Engineer: The target is DUF7000 domain-containing protein, and the binder is a nanobody, with each chain numbered sequentially.
Target sequence: MKTLNEQIESYTQQLRRGEIQIAYKGILAFMGKLRAAFIKKYPHYDVSNIYPGYLDMSYFSLSTKSLKDQGLKIAIVYLHEKGSFEGWLSARNRDIARNYKLVLNNLSDEINIFHDQDNQDAIMECILIDTPDFEDQAQLINVIDQRVEKFVAAIINH
Starting nanobody: QVQLVESGGGLVQAGGSLRLSCTASGRDFSRYSMAWFRQAPGKERDRVSAISASGRQTWYHDSVKGRFTISRDNAKNTVYLQMNSLKPEDTAVYYCAADKSRLIDFFDDYDYWGQGTQVTVSS

Predicted complex (target, then binder):
């Protein structure tokens, strides 16, 4: 088992290379572009600020009128340890979450929709993209937008 | 299990300042997101601010942005709300709350609550 001093030394060595800082900054810059694209395309959505996280997840959220009326929202999440984007359906409170979990169980059988039992912040998750290509950011935005739109449609039309 | 005790409330003139404290007893304070809620007589309880478990991310209701600052000291198991430029509309019982939710911009169904501390802002 590594000591705290050994862990901090490894951390310092990785930061000295500069690659972590470039990657983290690049991921957050992309999320800024993604957020801006949602604001422009969906002027009636409530879109949150970006919450950068602490190397676990970075996210922003959006809520349509339909989702908001039901006490729901979508978080668009980058999971740093997975290297992927997910959409999370989340409820304002646990009563709403419980009600929707029972209603939406059939959706868990659809492509790209699942639930991680350890994720208490989501009723269900959607894979937006497993292996994002940050070198083609316009296409990355387009794929994420299309998959978010399908996820929202599936939730509303259940 | 977490127990929360608020302090620092009182009577203050409009434009004045107060600092609320909330001390937690129990294990794993550093794993909890913390929030301040307020409830004026005859009104629903509203969330005014929240802070992530690490203290690095904060959320503010629009009515308090720029006037209130939430912070935490995990070594002391304490969360703070610095309230500046107080208005009569800020008069309420203020509650400290704790939850493990990571989505501090939306979730408002907290597991643990304090007893509340009265803040009264006179004109």
């Amino acid at each position: 088992m590594k000591t705290l001093n050994e862990q901090i030394e490894s951390y310092t060595q990785q930061l000295r290379r500069g690659e972590i800082q470039i990657a983290y900054k690049g991921i957050l810059a992309f999320m800024g572009k993604l957020r801006a694209a949602f604001i422009k395309k969906y002027p009636h959505y409530d879109v949150s600020n970006i919450y950068p996280g602490y190397l676990d997840m970075s996210y922003f959220s959006l809520s349509t009128k339909s989702l908001k009326d039901q006490g729901l929202k979508i978080a668009i999440v980058y999971l740093h340890e997975k290297g992927s984007f997910e959409g999370w359906l989340s409820a304002r409170n646990r009563d709403i979450a419980r009600n929707y979990k029972l209603v939406l169980n059939n959706l868990s059988d659809e492509i790209n929709i699942f639930h991680d039992q350890d994720n208490q912040d989501a009723i269900m998750e959607c894979i937006l993209i497993d292996t994002p290509d940050f070198e083609d950011q316009a296409q990355l935005i387009n794929v994420i937008d299309q998959r978010v739109e399908k996820f929202v449609a599936a939730i509303i039309n259940h | 299990q977490v127990q929360l005790v608020e302090s620092g409330g009182g009577l203050v003139q409009a434009g004045g300042s107060l600092r609320l404290s909330c001390t937690a007893s129990g294990r794993d304070f550093s794993r909890y997101s913390m929030a301040w809620f307020r409830q004026a007589p005859g009104k629903e309880r509203d969330r005014v601010s929240a802070i992530s478990a690490s203290g690095r991310q904060t959320w503010y209701h629009d009515s308090v942005k720029g006037r209130f600052t939430i912070s935490r000291d995990n070594a002391k198991n304490t969360v703070y709300l610095q309230m500046n430029s107080l208005k009569p509309e800020d008069t309420a019982v203020y509650y400290c709350a704790a939850d493990k939710s990571r989505l501090i911009d939306f979730f408002d169904d907290y597991d643990y609550w304090g007893q509340g501390t009265q803040v009264t802002v006179s004109s």
The structures and binding effects we discuss are all computed predictions, not measurements. First mutant: D105E/D109K. Is it a neutral change as far as predicted binding goes?

Analyst: In the start, the binder's Asp105 forms a salt bridge with the target's Lys73, hydrogen-bonds to Tyr59 and Ser61, and rests against Tyr51. Binder Asp109 touches Asn93 and bonds with the backbone of Arg94. The change is not neutral: it is predicted to be strongly detrimental, so the start remains the incumbent. The model finds no pose it trusts, so there are no new contacts to read. Lys109 probably hurts by placing positive charge near the target's Arg94, but the two mutations aren't separated.

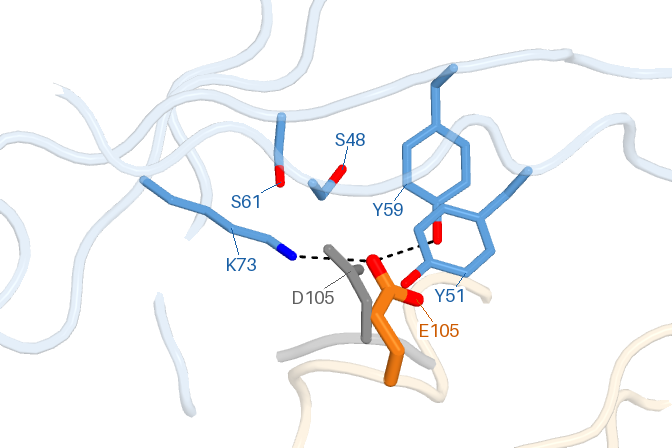
Close-up of D105E with the target's Ser48, Tyr51, Tyr59, Ser61 and Lys73; the old side chain is gray, the new one orange and the target blue. Only one of the repeated predictions is pictured each time, with dashes for its possible hydrogen bonds; the text follows the consensus of the predictions, so the two can differ.

Engineer: Next is D105I/D111Y. Is predicted binding gained or reduced?

Analyst: Asp105 has the contacts just described, and binder Asp111 forms a salt bridge with the target's Arg94. Predicted binding is reduced, by a wide margin, and the incumbent stays. Again the modelling settles on no reliable placement. Both mutations remove a negative charge that faces a positive target residue, which is a likely reason, though the blame can't be divided.

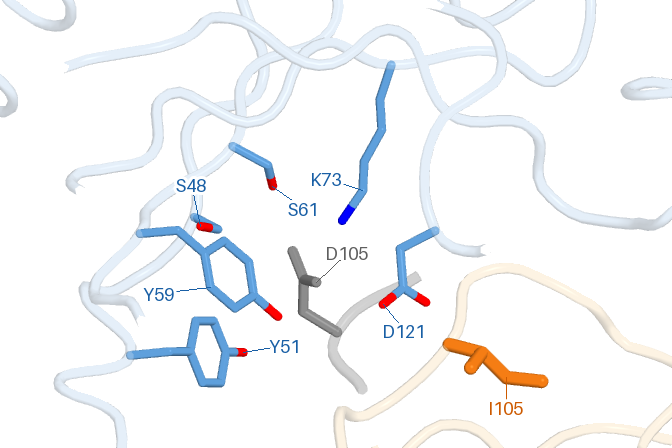
D105I laid onto the earlier design's pose, with the target's Ser48, Tyr51, Tyr59, Ser61, Lys73 and Asp121.

Engineer: Then D105R/D111S. Is this mutant a predicted improvement over the incumbent?

Analyst: The same two aspartates are replaced, one facing the target's Lys73 and the other its Arg94. No, it's a large step backward by prediction, and the incumbent is kept. No dependable pose emerges. Arg105 would bring positive charge towards Lys73, where the old residue offered negative, so repulsion is a reasonable inference.

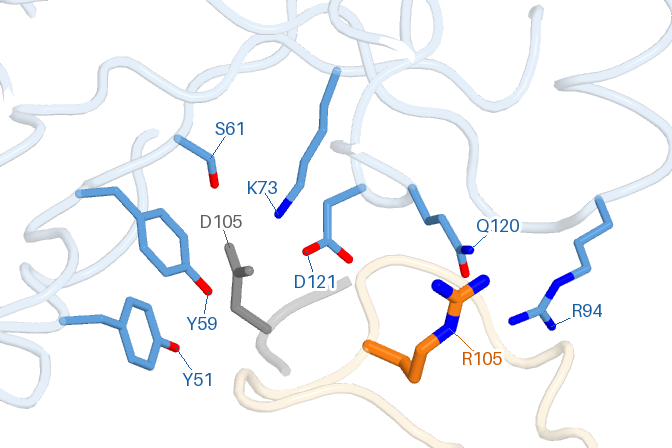
D105R laid onto the earlier design's pose, with the target's Tyr51, Tyr59, Ser61, Lys73, Arg94, Gln120 and Asp121.

Engineer: What is the net effect on predicted binding when the incumbent is altered to give R102H/F107D/D109Q?

Analyst: Binder Arg102 is a busy residue. It lies against the target's Met57 and Trp88, hydrogen-bonds to Asn119, and meets Asp121 through both a salt bridge and a backbone hydrogen bond. Phe107 covers Arg92, Asn93 and Arg94, and Asp109 holds its place by Asn93 and Arg94. The prediction is a large net loss, so the incumbent stands. The interface can't be modelled with confidence. Histidine is shorter than arginine and usually carries less charge, so it is probably a poorer partner for Asp121, but three mutations share this result.

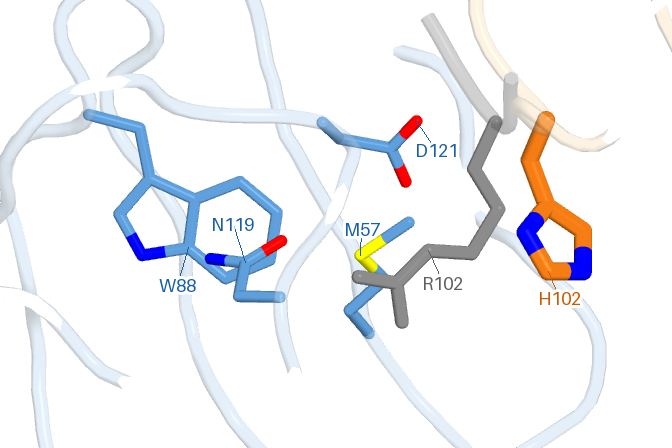
Close-up of R102H with the target's Met57, Trp88, Asn119 and Asp121.

Engineer: D105Y/F107P: is that neutral for predicted binding?

Analyst: Asp105 still has its salt bridge to the target's Lys73, and Phe107 its contacts with Arg92, Asn93 and Arg94. It isn't neutral; the predicted harm is large, and the incumbent doesn't change. The model gives no trustworthy pose. Tyrosine can form hydrogen bonds, but it lacks the negative charge that Lys73 has been paired with. That may matter here, although F107P could be equally responsible.

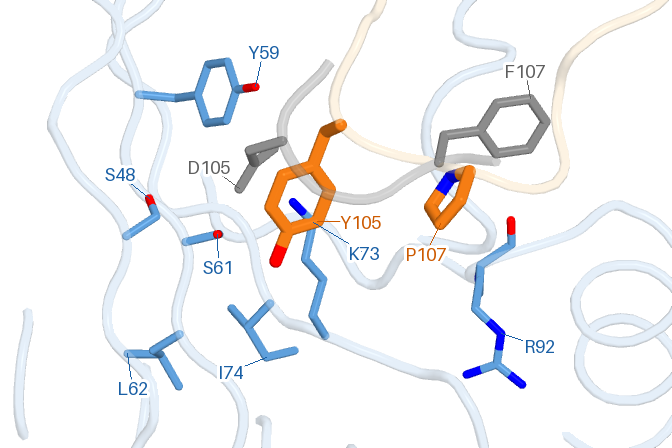
D105Y and F107P laid onto the earlier design's pose, with the target's Ser48, Tyr59, Ser61, Leu62, Lys73, Ile74 and Arg92.

Engineer: Is predicted binding gained or reduced with R102H/L103V/F106Q?

Analyst: Arg102 keeps the contacts already listed. Binder Leu103 touches the target's Tyr59 and Asp121, and Phe106 spreads over Gly71, Leu72, Lys73, Ala91 and Arg92. Reduced, and heavily, according to the prediction; the incumbent holds. Once more there is no firm pose. Gln106 puts a polar side chain where an apolar ring sat, which may cost some contact, but nothing here isolates it from the other two mutations.

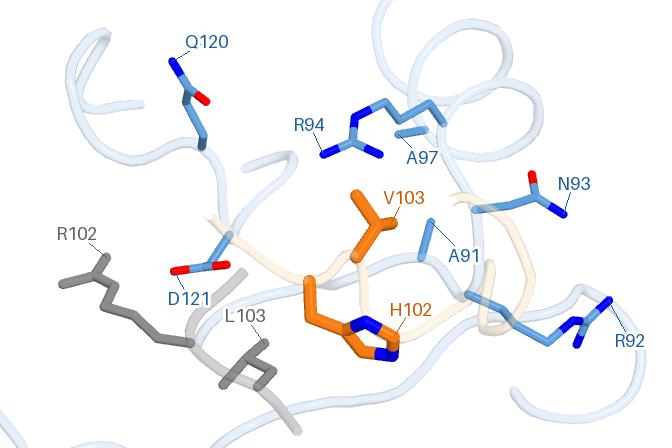
R102H and L103V laid onto the earlier design's pose, with the target's Ala91, Arg92, Asn93, Arg94, Ala97, Gln120 and Asp121.

Engineer: Is L103P/F106D a predicted improvement over the incumbent?

Analyst: These are the same leucine, beside the target's Tyr59 and Asp121, and the same phenylalanine, over the stretch from Gly71 to Lys73 and over Ala91 and Arg92. No, it's predicted to be far worse, and the incumbent remains. The model can't place this mutant reliably. Asp106 swaps an apolar ring for a charged group, a plausible cost, while proline at 103 may also restrict the loop. The mutant doesn't say which matters more.

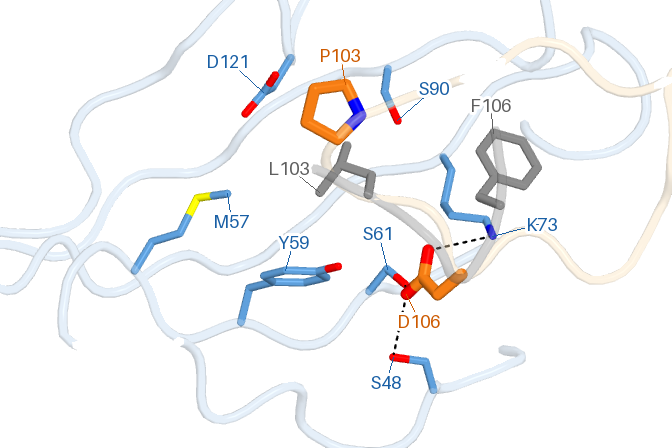
Close-up of L103P and F106D with the target's Ser48, Met57, Tyr59, Ser61, Lys73, Ser90 and Asp121.

Engineer: What net effect on binding is predicted for D99Y/R102N/D108W?

Analyst: Binder Asp99 forms a salt bridge with the target's Arg94. Arg102 reaches Met57, Trp88, Asn119 and Asp121, and Asp108 sits against Arg92, joined to it backbone to backbone. A large net loss is predicted, and the incumbent is retained. No pose is good enough to interpret. D99Y and R102N each remove a charge that was paired with an opposite charge on the target, so lost charge pairing is the likeliest contributor.

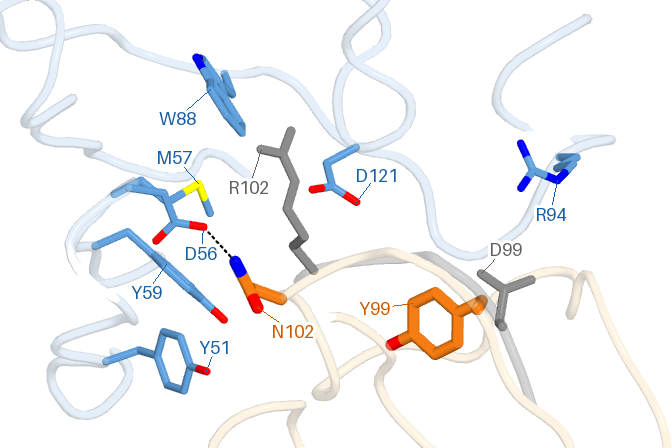
Close-up of D99Y and R102N with the target's Tyr51, Asp56, Met57, Tyr59, Trp88, Arg94 and Asp121.

Engineer: R102I/D111Q. Neutral, as far as predicted binding goes?

Analyst: Arg102 pairs with the target's Asp121, and Asp111 with its Arg94. No, the change is strongly detrimental by prediction, and the incumbent is unchanged. The model offers no convincing placement. Isoleucine could still lie against apolar surface, but it can't form a salt bridge with Asp121, and Gln111 is likewise uncharged. Losing both pairings fits the result without proving the cause.

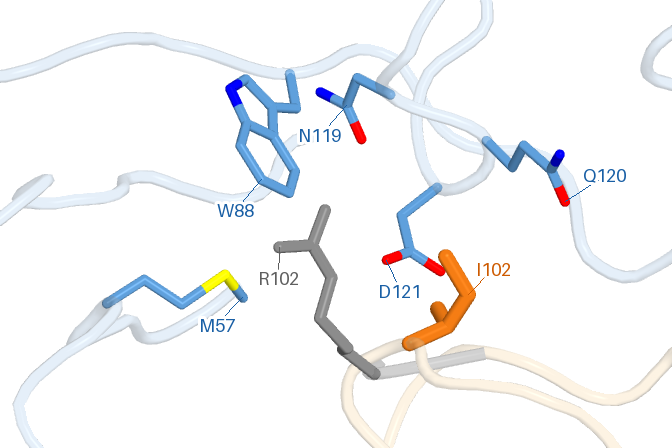
R102I laid onto the earlier design's pose, with the target's Met57, Trp88, Asn119, Gln120 and Asp121.

Engineer: And S101R/I104V: is predicted binding gained or reduced?

Analyst: Binder Ser101 hydrogen-bonds to the target's Asp121. Ile104 rests on Tyr51, and its backbone hydrogen-bonds to Tyr59. Gained, and by a large predicted margin, so this mutant becomes the incumbent. Val104 keeps both of the old contacts. Arg101 now covers Arg94, Gln120 and Asp121, even though its charge matches that of nearby Arg94. Elsewhere, Leu103's backbone bonds to Asp121, Asp108 bonds to Asn93, and Phe107 moves from Arg94 to Asp121. The longer, positive side chain near Asp121 may help, but the mutations came as a pair.

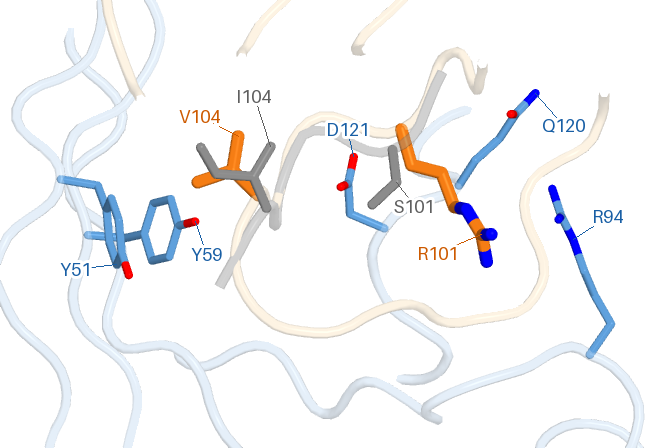
Close-up of S101R and I104V with the target's Tyr51, Tyr59, Arg94, Gln120 and Asp121.

Engineer: From that incumbent, M34V/R101H/Y110F. Is it a predicted improvement?

Analyst: Binder Met34 and Tyr110 have no steady contact with the target, while Arg101 lies over Arg94, Gln120 and Asp121. No, it's a step backward by prediction, a clear one though not among the largest, and the incumbent stays. His101 hydrogen-bonds to Asp121 but loses the other two neighbours. Leu103 gains Met57, Ala75 and Trp88, yet Arg102 loses its salt bridge with Asp121, Asp108 its bond to Asn93, and Asp109 its backbone bond to Arg94. The shorter histidine may cover less of the target, but the other mutations could contribute too.

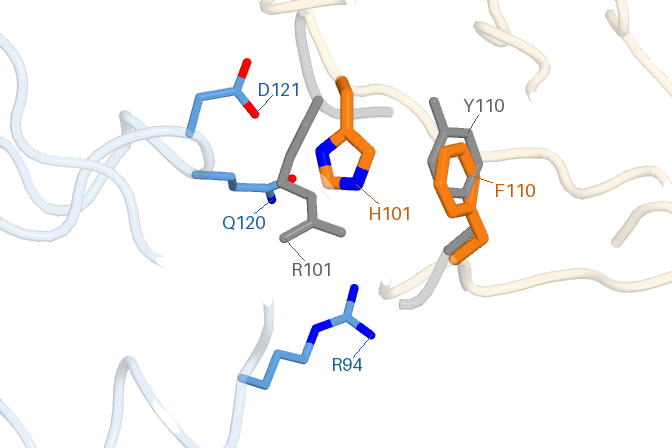
Close-up of R101H and Y110F with the target's Arg94, Gln120 and Asp121.

Engineer: What is the net predicted effect of K100L/F106V/F107Y?

Analyst: Binder Lys100 has no steady target contact. Phe106 covers the target's Leu72, Lys73, Ser90, Ala91 and Arg92, and Phe107 touches Asp121. The prediction is a net gain in binding, so this mutant is the new incumbent. Leu100 still makes no steady contact, and Val106 keeps only Ser90. Tyr107 now hydrogen-bonds to Asp121, which the purely apolar phenylalanine side chain couldn't do. Gln57 shifts its side-chain bonds to the backbones of Tyr51 and Met57, and Arg102 touches Trp88. Against that, Asp109 loses its backbone bond to Arg94. The tyrosine is an attractive explanation, not an isolated one.

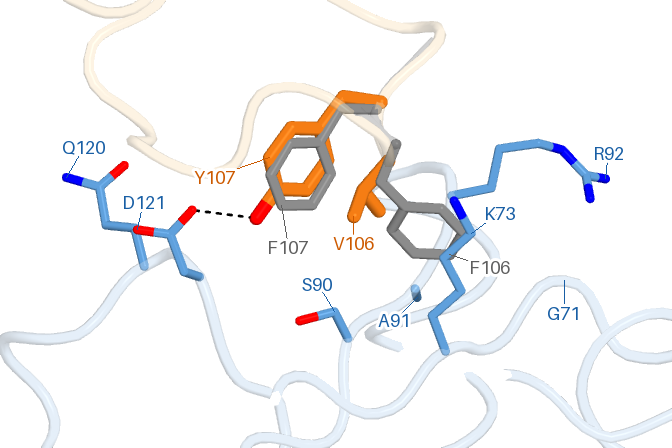
Close-up of F106V and F107Y with the target's Gly71, Lys73, Ser90, Ala91, Arg92, Gln120 and Asp121.

Engineer: Is R31K/Q57G neutral for predicted binding?

Analyst: Binder Arg31 makes no steady contact. Gln57 bonds to the backbones of the target's Tyr51 and Met57 and lies against Tyr51, Gly53 and Tyr59. Yes, about neutral by prediction, so the incumbent isn't replaced. Gly57 keeps only a faint touch on Tyr51. Arg56 gains Pro52, while Leu103 loses Trp88. Gln57's many contacts may therefore be worth little overall, or their loss may be offset elsewhere.

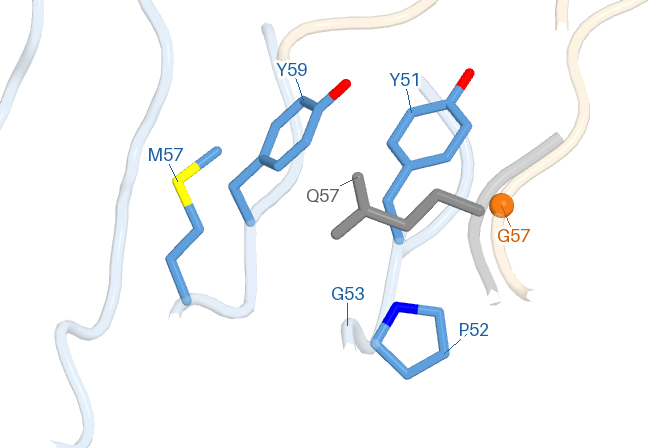
Close-up of Q57G with the target's Tyr51, Pro52, Gly53, Met57 and Tyr59.

Engineer: With R56V/R101H, is predicted binding gained or reduced?

Analyst: Binder Arg56 rests on the target's Gly53 and Tyr54, and Arg101 on Arg94 and Gln120. Reduced, by a large predicted margin; the incumbent stays. Val56 keeps Tyr54 but not Gly53, and His101 only grazes Gln120 and Asp121. Gln57 loses its bond to Met57's backbone and Asp108 its bond to Asn93, though Asp109 gains a salt bridge with Arg94. These shifts are too mixed to explain so large a drop. Still, R101H has now appeared in two weaker mutants.

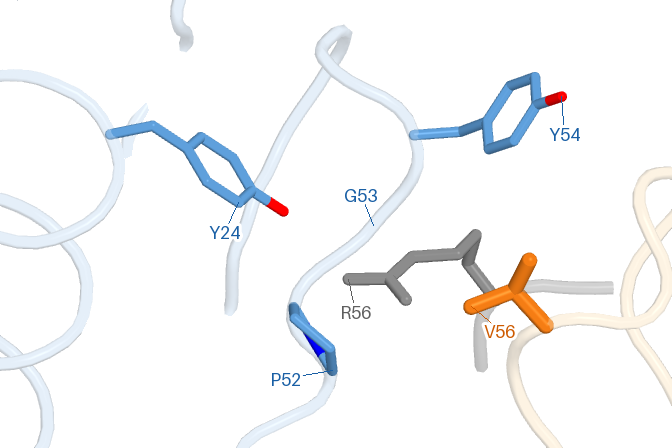
Close-up of R56V with the target's Tyr24, Pro52, Gly53 and Tyr54.

Engineer: Is D99E/Y107E/D108T a predicted improvement over the incumbent?

Analyst: Asp99 pairs with the target's Arg94, and Tyr107 hydrogen-bonds to Asp121. Asp108 now has a salt bridge with Arg92 and a bond to Asn93, besides its backbone link to Arg92. No, a large step backward is predicted, and the incumbent is kept. The model has no confident answer for how this mutant would sit. Glu107 would put negative charge near the negative Asp121, a likely penalty, though the other mutations may add to it.

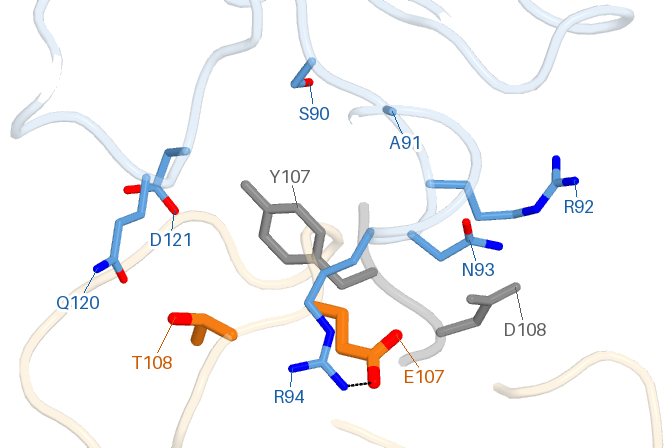
Close-up of Y107E and D108T with the target's Ser90, Ala91, Arg92, Asn93, Arg94, Gln120 and Asp121.

Engineer: What net effect is predicted for S33T/R56S?

Analyst: Binder Ser33 has no steady target contact, and Arg56 lies against Gly53 and Tyr54. A net gain is predicted, and this mutant takes over as the incumbent. Thr33 still touches nothing steadily, and Ser56 keeps both of arginine's neighbours. Asp108 actually loses its side-chain contacts with Arg92 and Asn93. The listed contacts don't explain the gain.

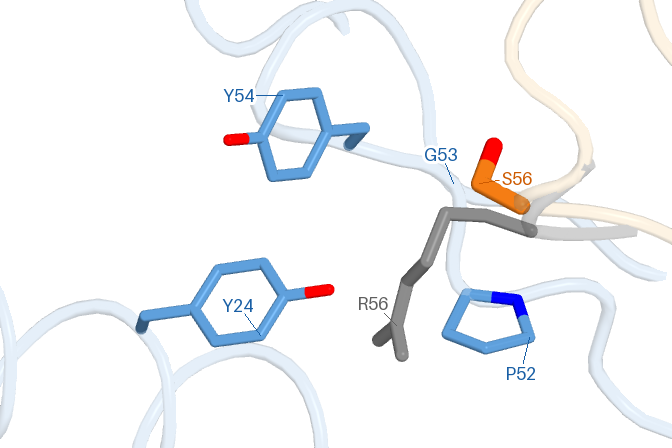
Close-up of R56S with the target's Tyr24, Pro52, Gly53 and Tyr54.

Engineer: W59D/R101Y/Y107N: a neutral change in predicted binding?

Analyst: Binder Trp59 rests on the target's Tyr51, Arg101 on Arg94 and Gln120, and Tyr107 bonds to Asp121. No, it's strongly detrimental by prediction, and the incumbent remains. Asp59 still touches Tyr51 and adds a hydrogen bond, Tyr101 bonds to Arg94, and Asn107 bonds to the backbone of Ala91 instead of to Asp121. New hydrogen bonds clearly don't guarantee a better prediction. Losing tryptophan's broad aromatic surface may matter, but the contacts don't settle it.

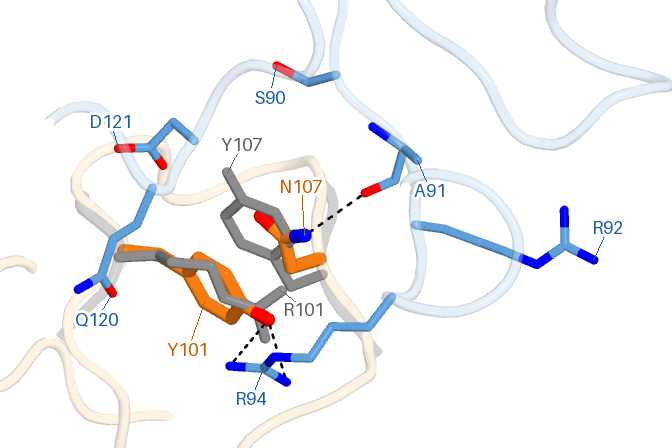
Close-up of R101Y and Y107N with the target's Ser90, Ala91, Arg92, Arg94, Gln120 and Asp121.

Engineer: And Q57T/R101N: is predicted binding gained or reduced?

Analyst: Gln57 bonds to the backbones of the target's Tyr51 and Met57, and Arg101 covers Arg94 and Gln120. Reduced, by a large predicted margin, so the incumbent stands. No reliable pose comes back. Since Q57G was about neutral, the loss of Arg101 is a natural suspect, but threonine isn't glycine and the pair was never split.

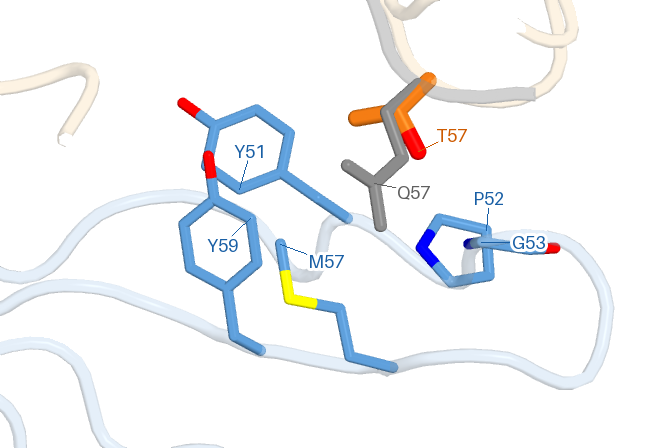
Q57T laid onto the earlier design's pose, with the target's Tyr51, Pro52, Gly53, Met57 and Tyr59.

Engineer: Which design finishes as the overall best?

Analyst: The S33T/R56S mutant, which also carries K100L, S101R, I104V, F106V and F107Y. It is predicted to bind far better than the start, with a confidently modelled interface. Whether it really binds is unknown.
Final design: QVQLVESGGGLVQAGGSLRLSCTASGRDFSRYTMAWFRQAPGKERDRVSAISASGSQTWYHDSVKGRFTISRDNAKNTVYLQMNSLKPEDTAVYYCAADLRRLVDVYDDYDYWGQGTQVTVSS

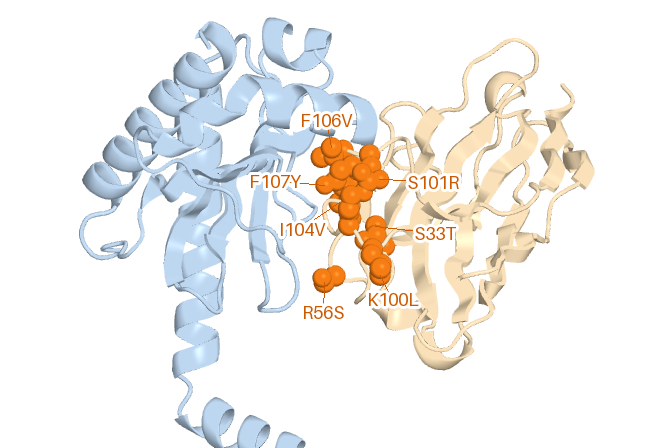
The whole final complex, with the target pale blue, the binder pale orange and the side chains that differ from the start shown as orange spheres.

Engineer: So what does this target want from a binder?

Analyst: The predictions favor a third loop rich in well-placed charge. Keep aspartate at 105, facing Lys73, Tyr59 and Ser61: all four replacements fell far behind, even glutamate, though always with a partner mutation. Keep Asp99, Asp109 and Asp111 around Arg94, and Arg102 against Asp121, Asn119, Met57 and Trp88. Every mutant that changed one of these did much worse, again never alone.

At 101, a long, positive side chain is favored over the serine, histidine, tyrosine and asparagine tried, despite its closeness to Arg94. At 107, tyrosine looks best suited to Asp121; avoid acidic residues there. At 106, a modest apolar side chain is accepted, while polar or charged ones appeared only in failures. Leu103 and Asp108 are also safer left alone, and valine serves well at 104.

The second loop is more forgiving in places. Serine works at 56, and 57 tolerates glycine, at least alongside R31K, while Trp59 is better kept against Tyr51. Above all, avoid reversing or removing the charges that face Lys73, Arg94 and Asp121, and don't judge a mutation by its number of hydrogen bonds.